Interviewer: One phenylalanine of the target sits where both helices of the binder reach it. The target is a DUF2971 domain-containing protein from an unclassified Cellvibrio, possibly just one domain, with this sequence: MDNLLYKYRSVDKNGLDILINSALYFPTTSTFNDPFDGQLLPVDFENELKDLGLHPGPIKLSSANEHIKEEINRVGVFCLCKTPDDILMWSHYADSHQGFCLGFKPDLKRKIETNGIPINQYPIAYEADHPFKEIYENYPDINSFEDFINLCENFKKAALTVKHEHWRYEAEERLISRESGLYLFQPEALDCVILGMNISNKDTFTIKNLLNRAEWKHVRLLKAFRGKAALKLEIREETKFQPI

The starting design is a 71-residue minibinder: MSDIYKMIDLFEIFARALRDEVEEAEKKAEEDGDDDDDGKEKLNDLQEDAQEIFKGFKKLLRKRIRKALKQ

Folding the sequences together gives this model.
């Protein structure tokens, strides 16, 4: 497996859409629940300023007001990992080994149709301390709006790209988009599909039929089997249907 | 990553809006020239208000990050 990036999926509508439409869905982070009150500026934020004796006064925040709802959950995150054979990843992210795993080539980012929306790729840093600790201990001098904006961006980036080191086994990389949603990709970015060891015959048939399409002719089909190592699976070739 | 990410995002959005309002007012004051005393006084009031709100942003962000690190 030549430095591939792997996505674990259930055999469901959203999982199969990758093969049906050559599309990746970038969901918002789970930390964005309830947006502001949709009619007004966030009341809690104004109240916090007032609690410090600060009053926003007549300053117009019209650009923020008009777009706050549209900016809620704007960042989209597509999570990949560097290994296809970890038994816990299959258990947690591939419907208890009943799903499948897609192996993408390392140049996947360059083969996504971004439509002008910035997408960046980050390896997850695994650290013993809270993601914010280093930034807080090196707190910069803030002399301008731009300094403050950059600081906020640095905290947000740390929140998205740093995990506690005991999750290091995930070997995660993230594609982070400025806008959540659906992105088409060039089929050549997909190298292989790996069937879960407990996948049903029905779902195997479905995936084999999808891989018989012309755009997936180059894609290798594999299957996971229980291995000798306690947390590792063995990945073996699986026969595709004959091309039409 | 709860409420703290959302709060940081809000600080950023409001800081950008505040910067943009000040920059827009500065641009208008320069375009109107030096014979618009009401425009210059209005710009000075906006800049003072913006500085006070900005001081609040800095204090609140640091306070909330410090609280998050204690949890």
């Amino acid at each position: 497996m030549d430095n591939l990036l792997y996505k674990y999926r259930s055999v469901d509508k959203n999982g199969l859409d990758i093969l049906i439409n050559s599309a990746l869905y970038f969901p918002t982070t789970s930390t964005f629940n309830d947006p502001f009150d949709g009619q007004l500026l966030p009341v809690d934020f104004e109240n916090e300023l007032k609690d410090l004796g600060l009053h926003p006064g007549p300053i117009k925040l019209s650009s923020a007001n008009e777009h706050i709802k549209e900016e809620i959950n704007r960042v989209g995150v597509f999570c990949l990992c560097k290994t296809p054979d970890d038994i816990l990843m299959w258990s947690h992210y591939a419907d208890s080994h009943q799903g499948f795993c897609l192996g993408f080539k390392p140049d996947l980012k360059r083969k996504i149709e971004t439509n002008g929306i910035p997408i960046n790729q980050y390896p997850i840093a695994y650290e013993a301390d809270h993601p914010f600790k280093e930034i807080y201990e090196n707190y910069p001098d803030i002399n301008s709006f731009e300094d403050f904006i950059n600081l906020c961006e640095n905290f947000k980036k740390a929140a998205l790209t740093v995990k506690h080191e005991h999750w290091r086994y995930e070997a995660e990389e993230r594609l982070i988009s400025r806008e959540s949603g659906l992105y088409l990709f060039q089929p050549e970015a997909l190298d292989c599909v790996i069937l879960g060891m407990n996948i049903s015959n029905k779902d195997t048939f479905t995936i084999k039929n999808l891989l018989n399409r012309a755009e997936w002719k180059h894609v290798r089909l594999l299957k996971a089997f229980r291995g000798k190592a306690a947390l590792k699976l063995e990945i073996r070739e699986e026969t595709k249907f004959q091309p039409i | 990553m709860s409420d703290i990410y959302k709060m940081i995002d809000l600080f950023e959005i409001f800081a950008r809006a505040l910067r943009d309002e000040v920059e827009e007012a500065e641009k208008k004051a320069e375009e109107d020239g030096d014979d618009d005393d009401d425009g210059k006084e209005k710009l000075n009031d906006l800049q003072e208000d913006a500085q006070e709100i900005f001081k609040g942003f800095k204090k609140l962000l640091r306070k909330r990050i410090r609280k998050a690190l204690k949890q």

Designer: That is the target's F148. Every structure and binding outcome here is computed, not measured.

Interviewer: Each step alters the best design so far, the template. The binder's F57, in helix 2, lies against target F45, L49 and F148. Is predicted binding preserved, improved or reduced following F57L?

Designer: Improved, so F57L enters the template. Leucine keeps F45 and F148, while the binder's S2 and K6 gain hydrogen bonds to target T29 and S30. A smaller hydrophobic side chain may let the helices settle differently.

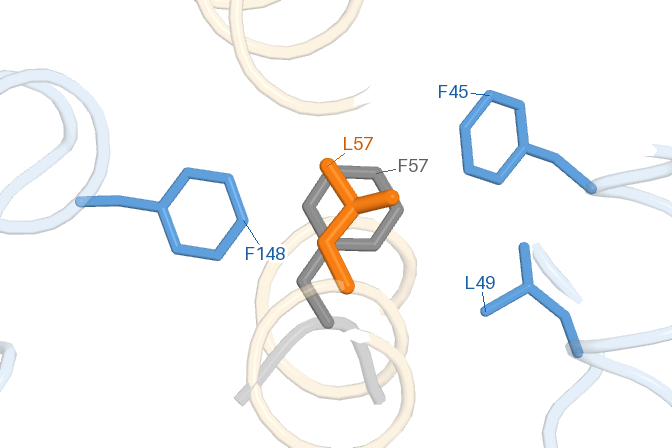
F57L beside target F45, L49 and F148, with the old side chain gray, the new one orange and target residues blue. Dashes in these pictures mark polar contacts in a single prediction; the discussion ignores those that don't recur across predictions.

Interviewer: Binder D49, in helix 2, grazes the target's P56–I59 loop. In what direction, if any, would D49L move predicted binding?

Designer: It stays put, as does the template. Leucine rests against that loop, but the binder's K6 loses S30. More contact here is apparently not enough.

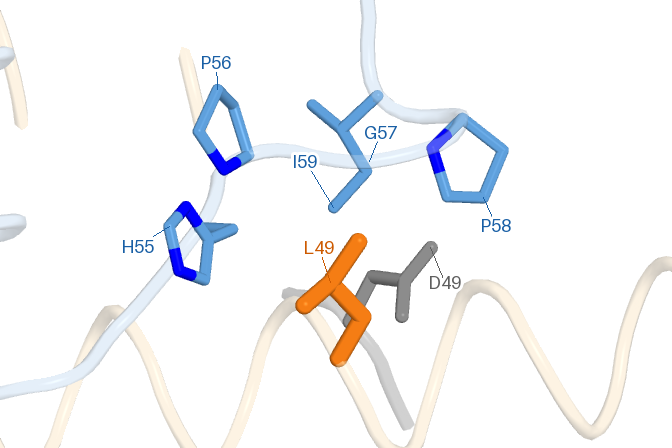
D49L beside the target loop from H55 to I59.

Interviewer: Binder A15, in helix 1, touches target F148. Tighter or looser in the model after A15M?

Designer: Neither, really, so alanine stays. Methionine also reaches target F145 and I149, but the binder's F54 loses F148, perhaps cancelling the gain.

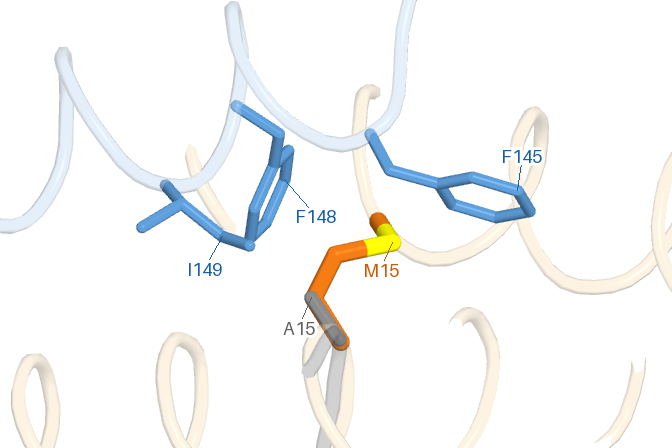
A15M with target F145, F148 and I149.

Interviewer: Next to it, R16 touches target I149 and forms a salt bridge with E153. What is the net predicted effect of R16I?

Designer: No net effect, and it is not kept. Isoleucine holds I149 without the salt bridge, which therefore seems dispensable.

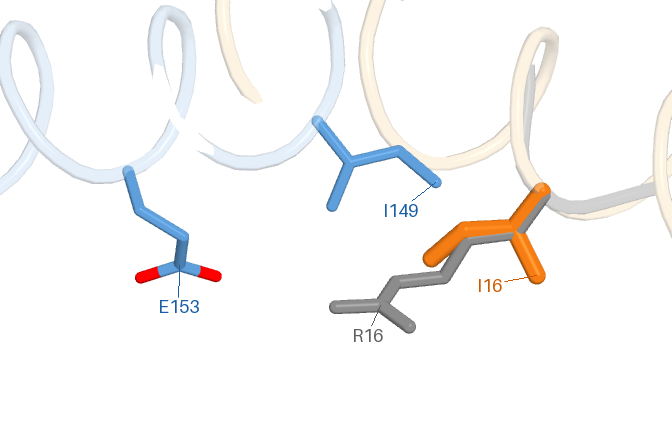
R16I with target I149 and E153.

Interviewer: In helix 2, R64 pairs with target E48, and A68 brushes H130. Does R64M/A68L preserve, improve or reduce predicted binding?

Designer: It preserves it, and the template stands. Methionine finds no stable partner, while leucine meets target F132. The binder's K63 takes over the bridge to E48, possibly compensating.

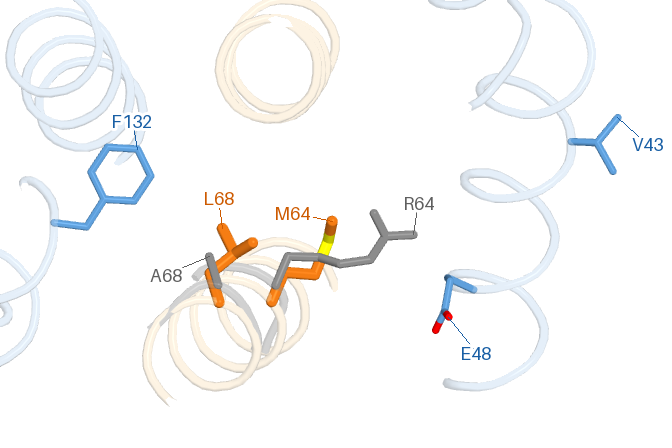
R64M/A68L with target V43, E48 and F132.

Interviewer: Binder I4, early in helix 1, touches target F132. F54, in helix 2, nestles among target I142, S144, F145 and F148. Which way, if any, would I4L/F54H move the prediction?

Designer: Sharply downward, so both are dropped. No reliable bound arrangement emerges, leaving no contacts to read. Polar histidine may suit that greasy patch poorly, but I4L could also be responsible.

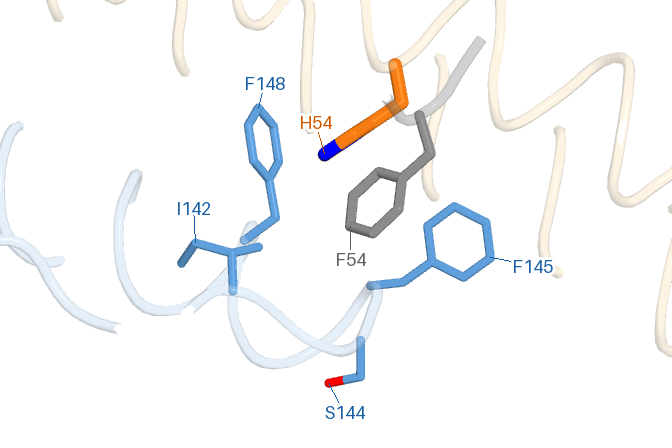
F54H overlaid on the template's pose, with target I142, S144, F145 and F148.

Interviewer: Binder E21, in helix 1, only skims target I59 and K60, and D49 still grazes the loop. Is E21Q/D49H expected to bind tighter or looser?

Designer: Tighter, and both join the template. Glutamine hydrogen-bonds to the backbone of K60, and histidine lies along P56, G57 and P58. Since D49L gains loop contact without benefit, the hydrogen bond is a tempting explanation, but neither replacement is tested alone.

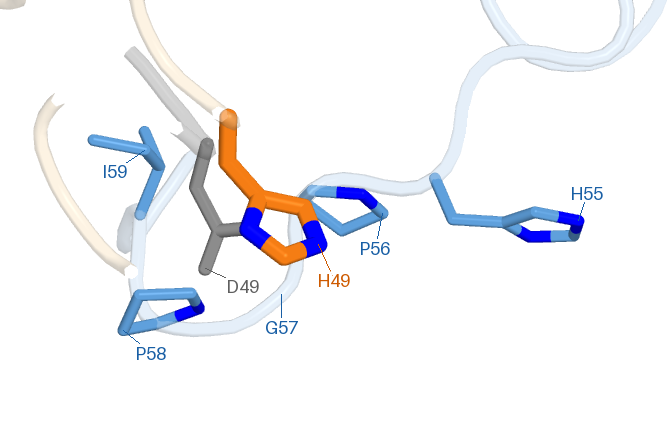
D49H beside target H55, P56, G57, P58 and I59.

Interviewer: In helix 2, A50 lightly touches target I59 and F145, while L69 contacts H130, F132, K133 and Y136. What net effect is predicted for A50L/L69V?

Designer: A large loss, so neither is kept. The new leucine meets I59, but valine retains only F132. Shortening position 69 may uncover that patch, or added bulk at 50 may disturb the fit.

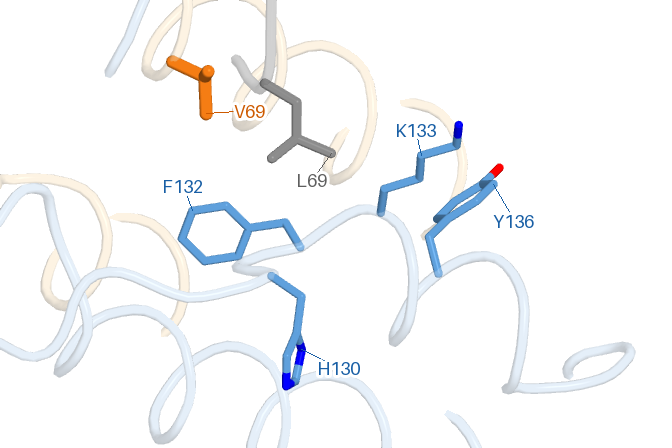
L69V with target H130, F132, K133 and Y136.

Interviewer: Binder L10, in helix 1, touches target L41, P42, F45, I68 and I72. Is modelled binding preserved, improved or reduced by L10S?

Designer: Improved, and L10S goes into the template. Serine keeps just P42 and I68, while the binder's S2 and Y5 gain contact with target T29 and V75. Leucine may crowd this spot, though the contacts alone don't explain the gain.

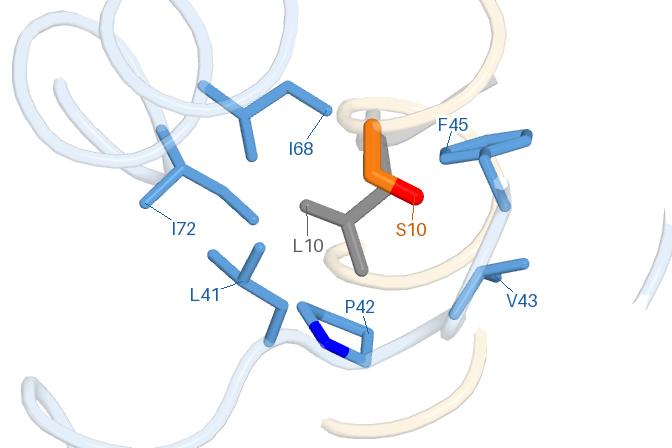
L10S with target L41, P42, V43, F45, I68 and I72.

Interviewer: Binder F54 still sits by target F145 and F148, and L69 by F132 and Y136. Where, if anywhere, would F54N/L69D move predicted binding?

Designer: Downward, and the template is unchanged. Asparagine hydrogen-bonds to the backbone of target S144 and keeps F145, but loses I142 and F148. Aspartate hardly reaches F132. Both give up hydrophobic contact, so either could be costly.

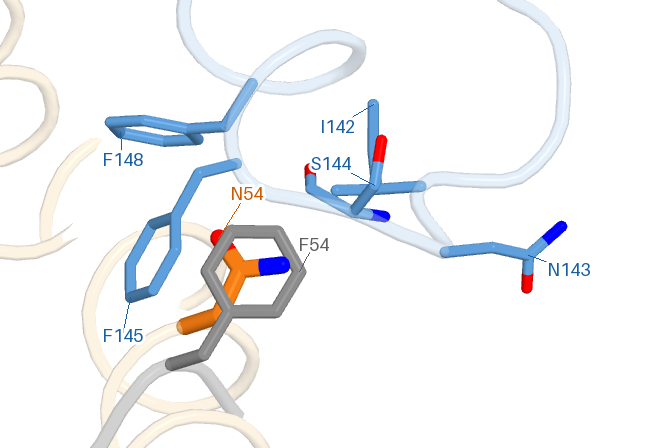
F54N with target I142, N143, S144, F145 and F148.

Interviewer: Binder F14, in helix 1, is surrounded by target F45, L49, L61, A64 and I68. D45, in helix 2, touches P58. Tighter or looser in the model after F14V/D45E?

Designer: Much looser, so both are discarded. Glutamate keeps P58, but valine reaches only F45. An underfilled hydrophobic pocket is the likelier cause, though the pair leaves that unproven.

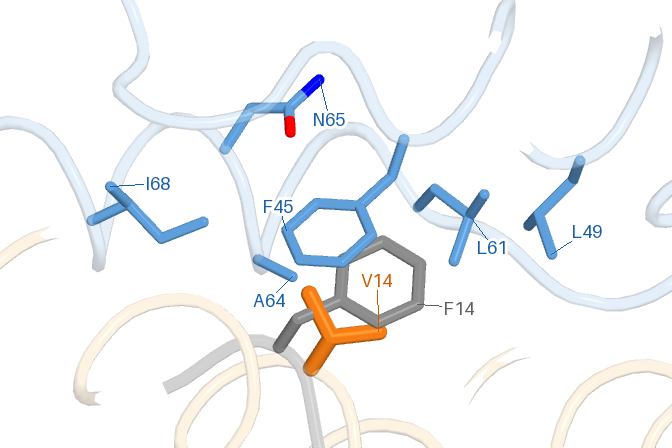
F14V with target F45, L49, L61, A64, N65 and I68.

Interviewer: Back to binder F54, against target I142, S144, F145 and F148. What is the net computed effect of F54M?

Designer: None, so phenylalanine remains. Methionine spans I142 through F145 without touching F148. A ring seems unnecessary here if the side chain is still large and hydrophobic.

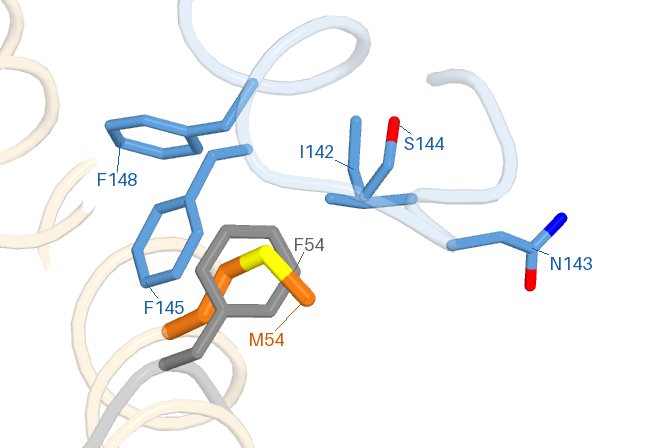
F54M with target I142, N143, S144, F145 and F148.

Interviewer: Binder F11, in helix 1, touches target V43, F45 and F148. Does F11M preserve, improve or reduce expected binding?

Designer: It preserves it and is not adopted. Methionine still links F45 and F148, and the binder's M7 picks up V43, which probably explains the tolerance.

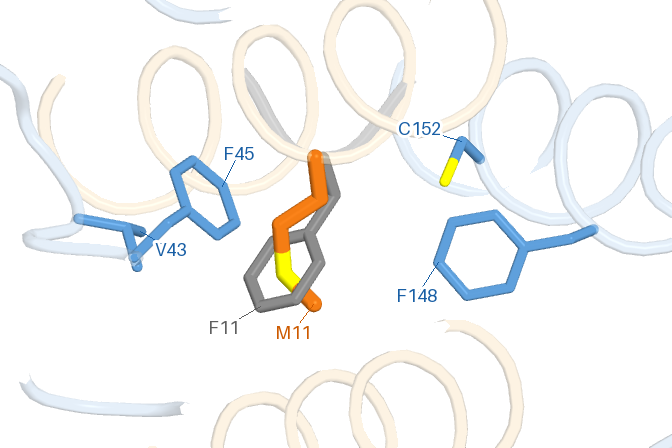
F11M with target V43, F45, F148 and C152.

Interviewer: Binder A68 now touches target F132. In what direction, if any, would A68M shift the prediction?

Designer: No direction, so alanine stays. Methionine adds target H130, but extra contact at this edge appears to be worth little.

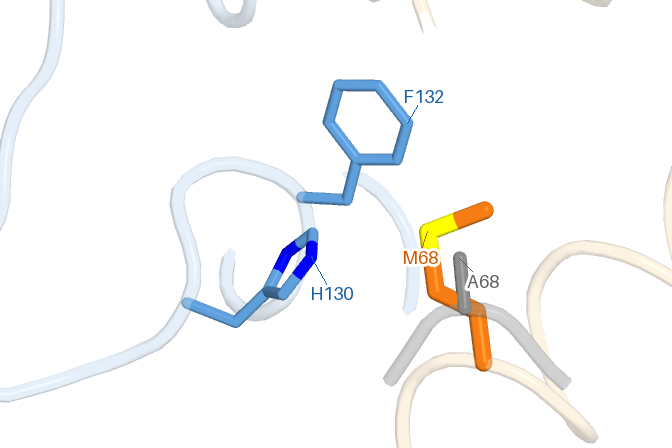
A68M with target H130 and F132.

Interviewer: The binder's M1, at the tip of the chain, touches target P131 and A159. I13, in helix 1, meets H67, I68, E71 and I72. Is M1I/I13F predicted to be tighter or looser?

Designer: Far looser, and neither is retained. The new isoleucine scarcely reaches A159. Phenylalanine contacts only A64 and H67, and the binder's D9 loses its hydrogen bond to the backbone of target N73. The ring may displace helix 1, though M1I could contribute.

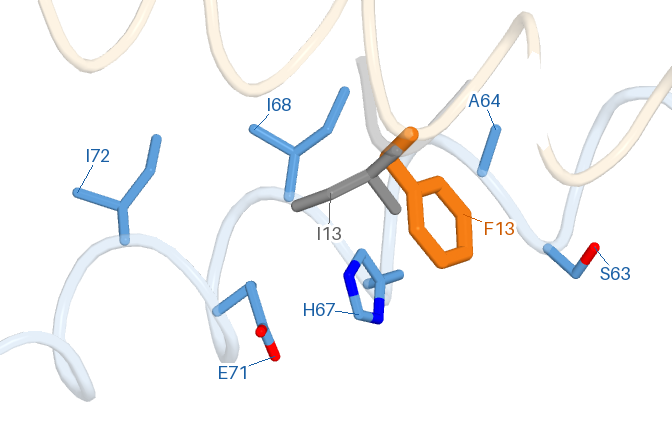
I13F with target S63, A64, H67, I68, E71 and I72.

Interviewer: Binder I8, in helix 1, lies among target F132, C152, F155 and K156, and A68 touches F132. What net effect is predicted for I8A/A68E?

Designer: A net loss, so the template stands. Alanine keeps only K156, and glutamate has no lasting contact. A vacated hydrophobic hollow, a charge near F132, or both could explain it.

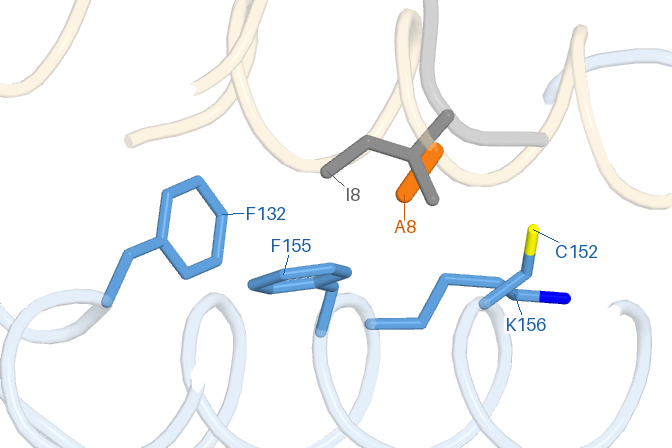
I8A with target F132, C152, F155 and K156.

Interviewer: Which design is best overall?

Designer: The one carrying L10S/E21Q/D49H/F57L, predicted to bind far better than the start, with a confidently modelled interface: MSDIYKMIDSFEIFARALRDQVEEAEKKAEEDGDDDDDGKEKLNDLQEHAQEIFKGLKKLLRKRIRKALKQ

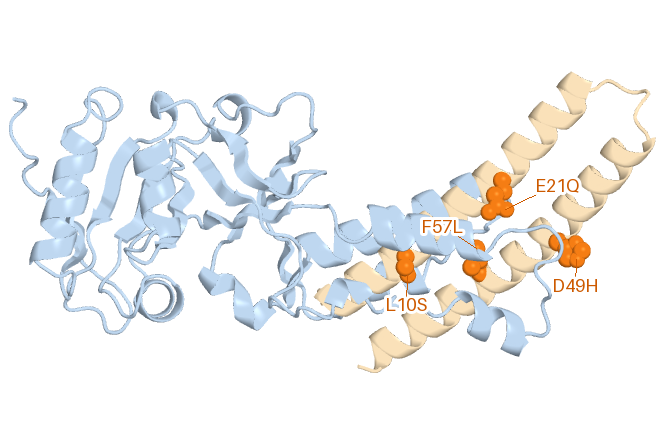
The final complex, target pale blue and binder pale orange, with side chains that differ from the start as orange spheres.

Interviewer: What does this target want from a binder?

Designer: The predictions favor a hydrophobic core of well-matched sizes. Binder positions 11, 54 and 57 gather around target F148, with methionine tolerated at 11 or 54 and leucine preferred over phenylalanine at 57. F14 fills the pocket by target F45 and L61, I13 lies against I68 and I72, and I8 and L69 flank F132. Position 10 does better with small serine than with leucine.

At the rim, they favor binder Q21 and H49 together along the target's P56–K60 loop. Binder D9 and E12 form salt bridges with target K156, though neither is varied. Extra hydrophobic bulk at binder positions 15, 49 or 68 brings no predicted gain by itself.

Avoid shrinking binder residues 8, 14 or 69, making 54 polar, or putting a ring at 13. Those warnings all come from paired replacements, so the blame on any single position remains an inference.